The target is DNA polymerase III subunit chi from Methylophilaceae.

Target sequence: MTRIEFFFNVSDKLQHALQLSAKALGKRRKLLIYAQSAAEAQRFQHLLWTQDAVSFHANCSSDDALAAETPLVVMWQEGALPHDDILVNLQAEQPLWFSRFTRLIEIVGVDEADKAAARQRYRFYRDRGYEIRSFDANGGALV

Starting binder: MKKASPEELEKLIDPDMDEFDLAMIYASAMGLDIDKFADLSFDDGGEEFDELIKEMEKYYDEVFLPVVKKVKKRR

Predicted structure:
Amino acid sequence: MTRIEFFFNVSDKLQHALQLSAKALGKRRKLLIYAQSAAEAQRFQHLLWTQDAVSFHANCSSDDALAAETPLVVMWQEGALPHDDILVNLQAEQPLWFSRFTRLIEIVGVDEADKAAARQRYRFYRDRGYEIRSFDANGGALV
Amino acid sequence: MKKASPEELEKLIDPDMDEFDLAMIYASAMGLDIDKFADLSFDDGGEEFDELIKEMEKYYDEVFLPVVKKVKKRR
């Protein structure tokens, strides 16, 4: 059953997704990043390239012929699912195919519109009996 | 980890909060070192990660949830 993780209090979703990607790839995990749009996917791929130029991470879009062999895949619309390990959702609505993955990572921004959308996704998973783990992206906010 | 005390939680928790609001407070209350946690979370099956998860679950059951129940009964 898919394990669902919510990261709260995120000030920059793409930077958080980039940080998670770097750590997951360092542990030889496979990620699918589900971006809101082609433009967001391009921004994420650009950030990946520019912020880790010394440590190149192989990546491609989901419709690339090499997608099954590429550990980090960026997708912005429904298509072939080359991995079943980790899904990172950047969309406002839950991807209905999330159950194909061992783990789903949800990211919640600080603005009220993003929280309102995330509340609906959280409720959707809870209503269906999924295990949800919740983390503060800034760690010890009370420390 | 520097976890929030029951007294600190009582100041933060409102009887009208839904499960999403409570999840946000719980996440902050755990006081995780997020850089260390992120490294451990992608190394599933590690003994150190399993111990951390057990500690988080124990805090939820023994501290967080009792405070939520106490606050909601005061209504």

All structures and outcomes here are computed predictions, untested by experiment.

## Variant 1

The binder's Ser41, in helix 3, makes a backbone hydrogen bond to target Arg103, and its Phe49, in helix 4, grazes target Arg133. What do Ser41Met and Phe49Tyr do?

Prediction: The variant ranks better and becomes the incumbent. Met41 keeps the bond and reaches target Phe7 and Leu20, while Tyr49 hydrogen-bonds to target Glu5 and Arg133. Either the hydrophobic contact or the hydroxyl could explain the gain.

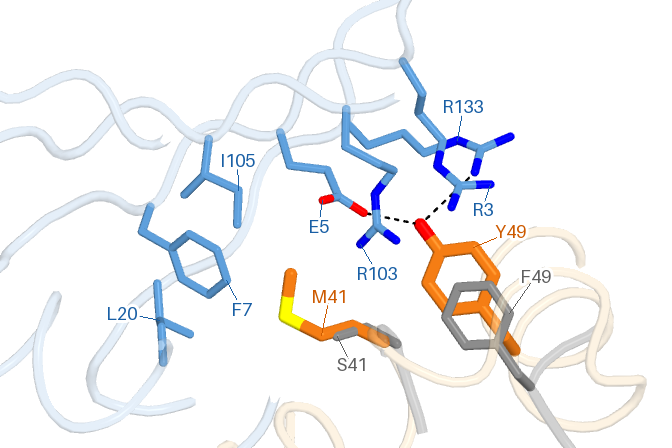
Ser41Met and Phe49Tyr near target Phe7, Glu5 and Arg133, with old side chains gray, new ones orange and target residues blue. The close-ups each come from a single predicted structure, whose polar contacts are dashed; the text counts only contacts that most of the models share.

## Variant 2

Binder Met41 and Tyr49 hold those contacts, while Ala4 has no steady partner. How do Ala4Ile, Met41Leu and Tyr49Leu fare?

Prediction: The ranking is about level, so the incumbent stays. Leu41 still meets target Phe7, but Leu49 loses the hydrogen bonds, suggesting they are dispensable.

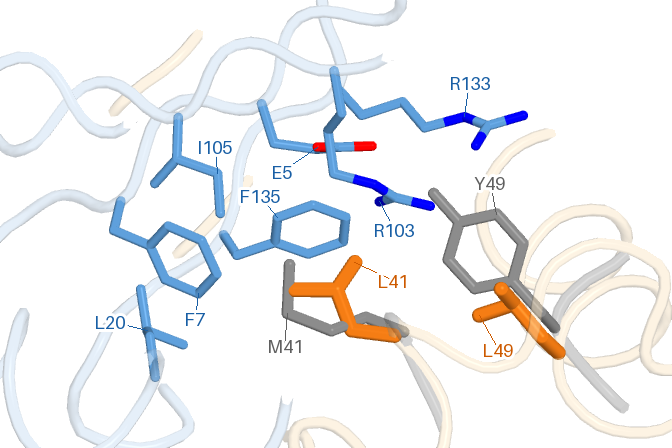
Met41Leu and Tyr49Leu near target Glu5, Phe7 and Arg133.

## Variant 3

Binder Ala27, in helix 2, lies against target strand residues 134–136, and Ala38, in helix 3, against target Lys23. What follows from Ala27Asn and Ala38Trp?

Prediction: Predicted affinity is essentially unchanged, and neither change is kept. Asn27 hydrogen-bonds to the strand, and Trp38 spreads onto target His16, Gln19 and Leu20. More contact brings no evident benefit.

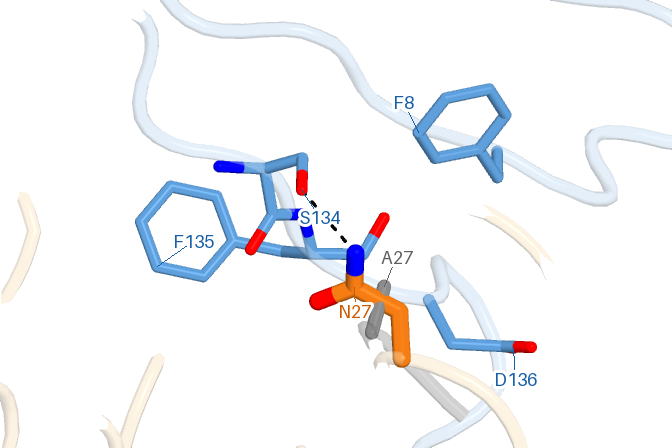
Ala27Asn beside target Ser134, Phe135 and Asp136.

## Variant 4

In binder helix 2, Glu19 forms a salt bridge with target Arg126, and Phe20 nestles among target Phe8, Lys115, Ala118, Arg119 and Tyr122. Glu8 has no steady partner. What about Glu8Asp, Glu19Asp and Phe20Ile?

Prediction: The set is predicted to weaken binding. Asp19 keeps the bridge, but Ile20 retains only target Arg119 and Tyr122, probably underfilling a pocket suited to an aromatic ring.

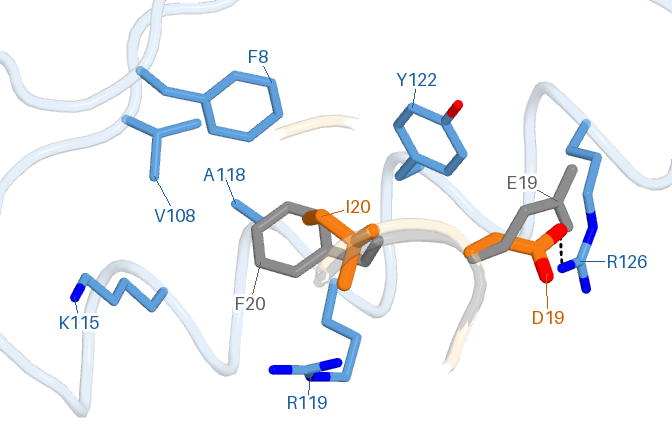
Phe20Ile and Glu19Asp near target Phe8, Tyr122 and Arg126.

## Variant 5

Binder Glu19 pairs with target Arg126, Asp35 lacks a steady contact, and Glu57 sits near the like-charged target Glu131. Do Glu19Leu, Asp35Tyr and Glu57Ala matter?

Prediction: The variant ranks about the same and is set aside. Both the salt bridge and the repulsion disappear, so they may be minor or may offset each other.

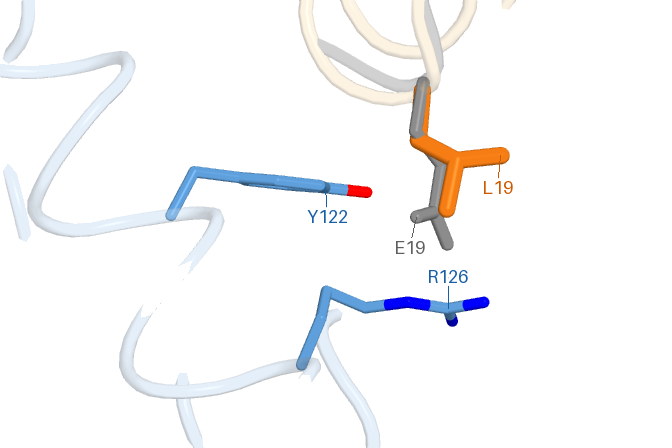
Glu19Leu beside target Tyr122 and Arg126.

## Variant 6

Binder Met24 touches target Phe8, and Ser28 hydrogen-bonds to target Asn9 and Asp136 while touching Leu142. In binder helix 4, Ile53 rests on target Arg133. How do Met24Gln, Ser28Glu and Ile53Met compare?

Prediction: This variant is predicted to bind more tightly and becomes the incumbent. Gln24 keeps target Phe8 and adds a hydrogen bond to Asn9, which Glu28 also bonds. Met53 stays on target Arg133. Better polar pairing is plausible, though no change is isolated.

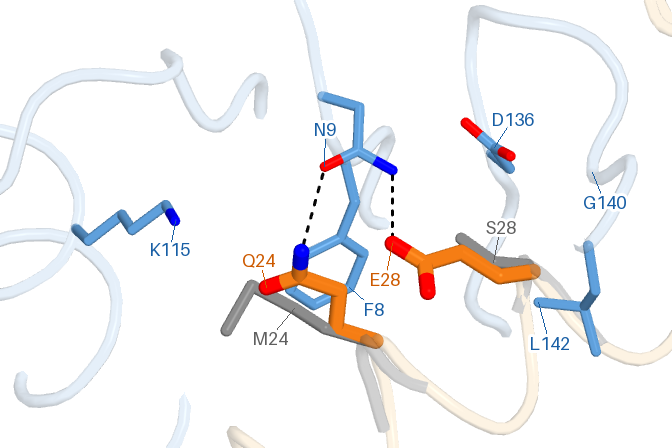
Ser28Glu and Met24Gln near target Phe8, Asn9 and Asp136.

## Variant 7

Binder Leu12 touches target Leu142, Glu19 pairs with target Arg126, and the loop residue Leu32 leans on target Phe135. What do Leu12Ile, Glu19Thr and Leu32Lys do?

Prediction: They are predicted to impair binding. Ile12 keeps its contact, Thr19 loses the bridge, and Lys32 leaves target Phe135. Since variant 5 tolerated losing that bridge, the lost hydrophobic contact is the likelier cause.

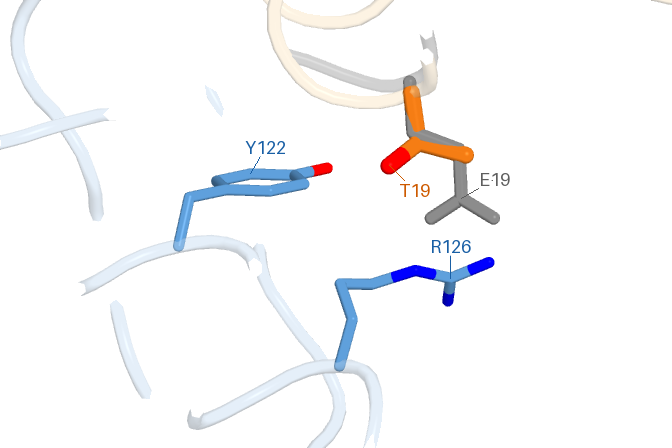
Glu19Thr beside target Tyr122 and Arg126.

## Variant 8

Binder Phe20 fills the pocket by target Phe8, while Glu19 and Asp39 pair with target Arg126 and Lys23, respectively. What happens with Glu19Leu, Phe20Tyr and Asp39His?

Prediction: The variant ranks far worse, with no reliable placement on the target. Leu19 was tolerated earlier, so suspicion falls on a hydroxyl crowding the pocket or on the loss of Asp39's charge.

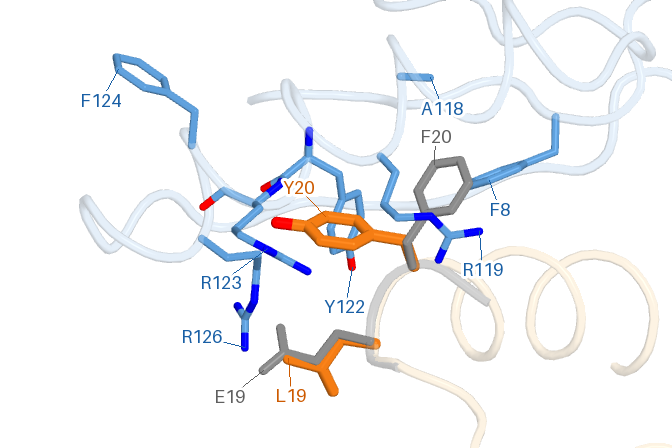
Phe20Tyr and Glu19Leu laid onto the incumbent's pose, near target Phe8, Tyr122 and Arg126.

## Variant 9

Binder Glu28 hydrogen-bonds to target Asn9 and touches Asp136 and Leu142, the last of which binder Ala29 also brushes. How do Glu28Gln and Ala29Ile fare?

Prediction: Predicted affinity is lower. Gln28 retains only target Asp136, and Ile29 gains nothing. The lost contacts or the added bulk could be responsible.

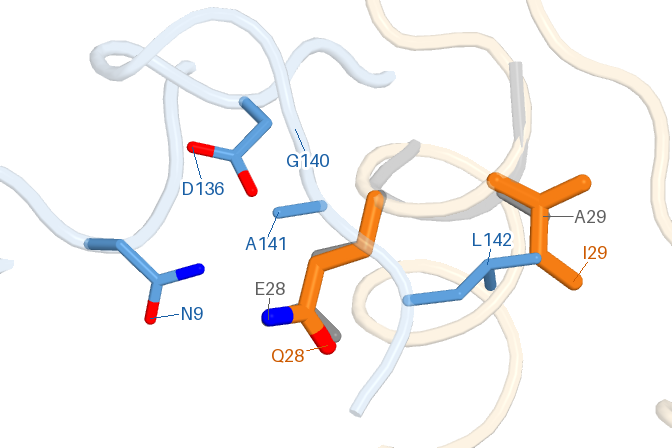
Glu28Gln and Ala29Ile near target Asn9, Asp136 and Leu142.

## Variant 10

Binder Asp21 and Asp43 form salt bridges with target Arg119 and Lys27, respectively, and Met56 lies against target Phe135. What follows from Asp21Glu, Asp43Tyr and Met56Ile?

Prediction: The variant is predicted to bind more weakly. Glu21 keeps its bridge, but Tyr43 and Ile56 only skim their partners. Losing a charge pair and some hydrophobic cover probably accounts for it.

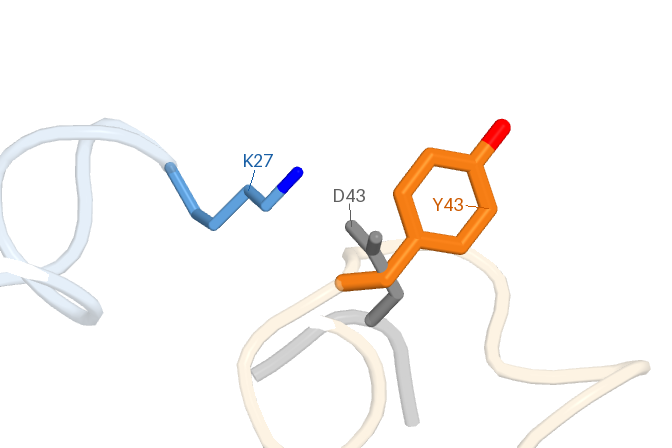
Asp43Tyr beside target Lys27.

## Variant 11

Binder Ile34, in helix 3, touches target Phe7, Ala137 and Gly139, and Tyr49 hydrogen-bonds to target Arg133. What about Ile34Phe and Tyr49His?

Prediction: The ranking hardly moves, and the incumbent stands. Phe34 extends to target His16, Gln19 and Leu20, while His49 loses the bond. Gains and losses may cancel.

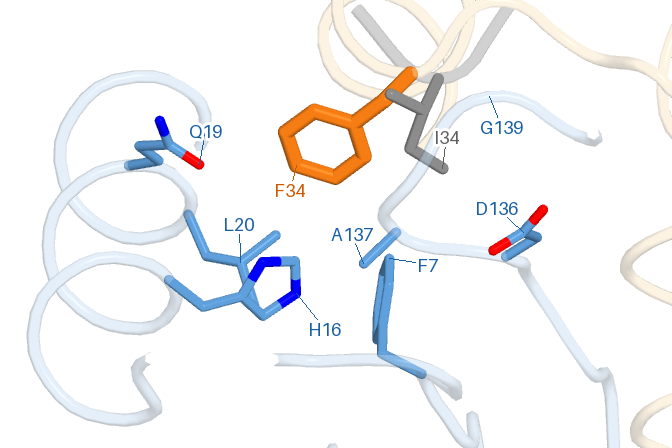
Ile34Phe near target Phe7, His16, Gln19 and Leu20.

## Variant 12

Binder Ala4 touches target Leu142, Ala29 brushes it, and Ile34 sits by target Phe7. What do Ala4Ile, Ala29Arg and Ile34Phe do?

Prediction: The variant ranks worse. Phe34 again reaches target His16, but Ile4 and Arg29 find no steady partner, and binder Leu12 and Glu28 also lose target Leu142. Disturbed packing around that leucine is the likely cost.

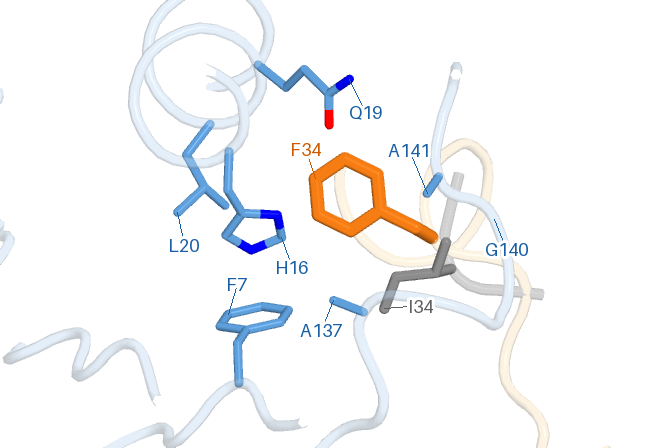
Ile34Phe near target Phe7, Leu20 and Gly140.

## Variant 13

Binder Glu19 and Asp21 pair with target Arg126 and Arg119, and Glu28 bonds to target Asn9. How do Glu19Arg, Asp21Leu and Glu28Asp compare?

Prediction: Predicted affinity is far lower, and the binder's position becomes uncertain. Removing acids and adding a positive charge opposite the target's arginines is probably unfavorable, though the shorter Asp28 may contribute.

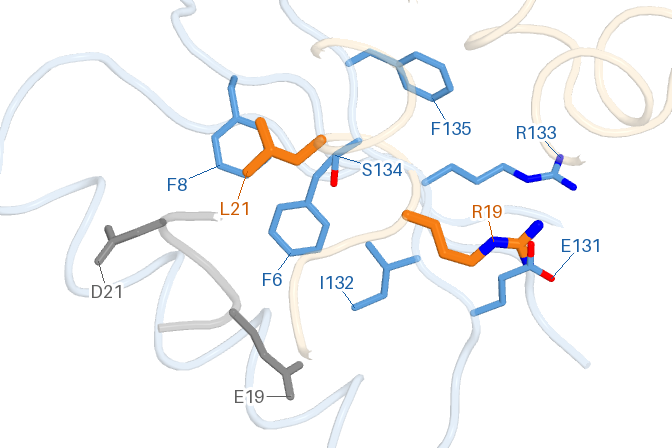
Glu19Arg and Asp21Leu laid onto the incumbent's pose, with target Phe6, Phe8 and residues 131–135 drawn.

## Variant 14

Binder Tyr26 grazes target Ser134. In the following binder loop, Gly31 skims target residues 139–141 and Asp33 has no steady partner. What happens with Tyr26Phe, Gly31Ala and Asp33Asn?

Prediction: The set is predicted to improve binding and gives the new incumbent. Ala31 meets target Val143, and binder Glu28 gains a backbone hydrogen bond with target Ala141, while Phe26 and Asn33 make no steady contact. The target's tail may be held better, but the credit cannot be divided.

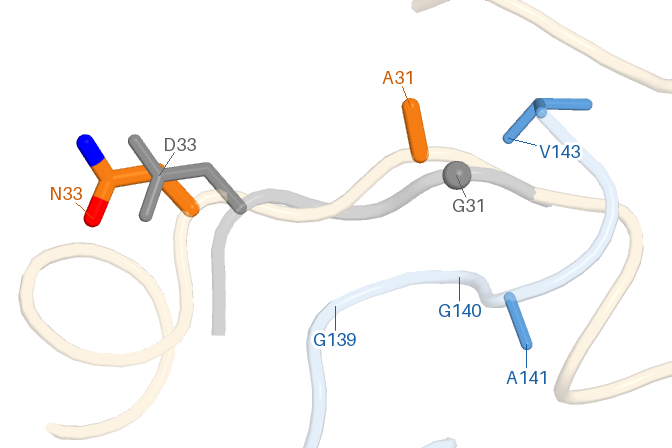
Gly31Ala and Asp33Asn near target Gly139, Gly140, Ala141 and Val143.

## Variant 15

Binder Ala4 brushes target Val143, Ala38 touches target Lys23, and Met41 lies against target Phe7 and Ile105. How do Ala4Met, Ala38Gln and Met41Trp fare?

Prediction: They are predicted to weaken binding greatly. Trp41 leaves target Phe7 for Glu5, Gln38 adds target Leu20, and binder Glu28 loses its backbone bonds to the target's tail. Since position 38 earlier tolerated tryptophan, an oversized Trp41 is a likelier culprit than Gln38, though Met4 may contribute.

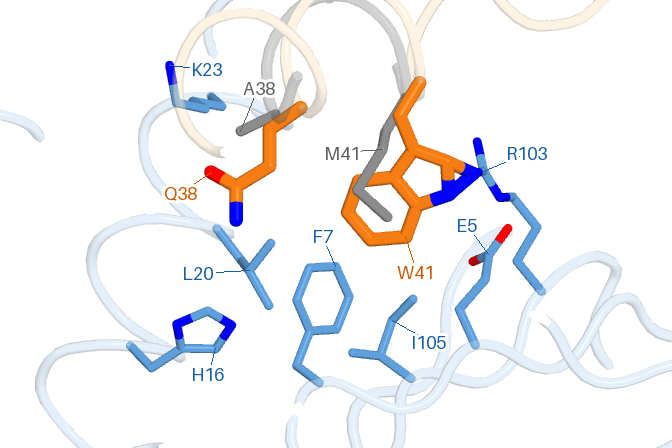
Met41Trp and Ala38Gln near target Glu5, Phe7, Lys23 and Ile105.

## Variant 16

Binder Asp18 forms salt bridges with target Arg119 and Arg123, Phe37 touches target Phe7 and Phe135, and Asp50 grazes target Arg3. What follows from Asp18Asn, Phe37Trp and Asp50Glu?

Prediction: The variant ranks worse. Trp37 keeps both aromatic partners, but neutral Asn18 loses its bridges, and binder Asp21 loses its own to target Arg119. Weaker charge pairing is the probable reason.

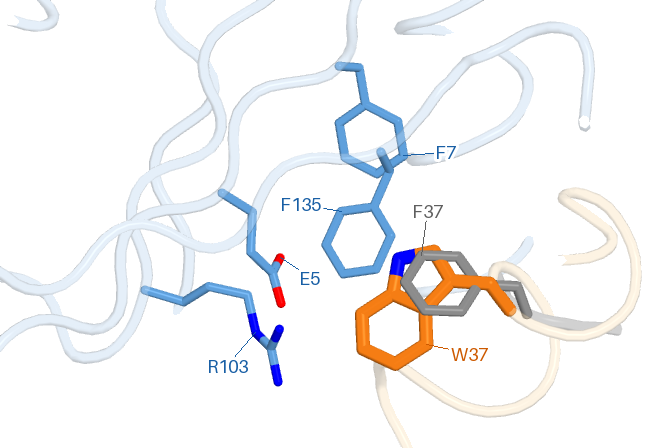
Phe37Trp near target Phe7 and Phe135.

## What the predictions favor

Variant 14 is the best design and ranks far better than the start, with a confidently predicted interface. It carries Met24Gln, Tyr26Phe, Ser28Glu, Gly31Ala, Asp33Asn, Ser41Met, Phe49Tyr and Ile53Met.

Final binder: MKKASPEELEKLIDPDMDEFDLAQIFAEAMALNIDKFADLMFDDGGEEYDELMKEMEKYYDEVFLPVVKKVKKRR

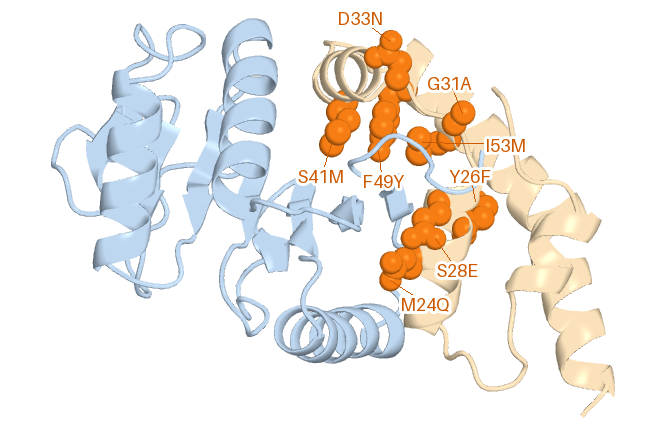
The final complex, with the target pale blue, the binder pale orange and side chains that differ from the start as orange spheres.

The predictions favor hydrophobic contacts bordered by acids. Binder Phe20 suits the pocket by target Phe8 and Tyr122, methionine or leucine at 41 covers target Phe7, and binder Leu32, Phe37 and Met56 cover target Phe135. Binder Phe42, never varied, sits among target Leu20, Ile86 and Ile105.

Binder acids at 18 and 21 match target Arg119 and Arg123, and those at 39 and 43 match target Lys23 and Lys27. Binder Gln24 and Glu28 supply hydrogen bonds to target Asn9, while alanines at 29 and 31 suit the target's tail. Binder position 49 appears tolerant.

Because the changes came in groups, the cautions are inferences: avoid replacing Phe20, stripping those acids, placing positive charge at 19 or 32, enlarging Ala29, or putting tryptophan at 41.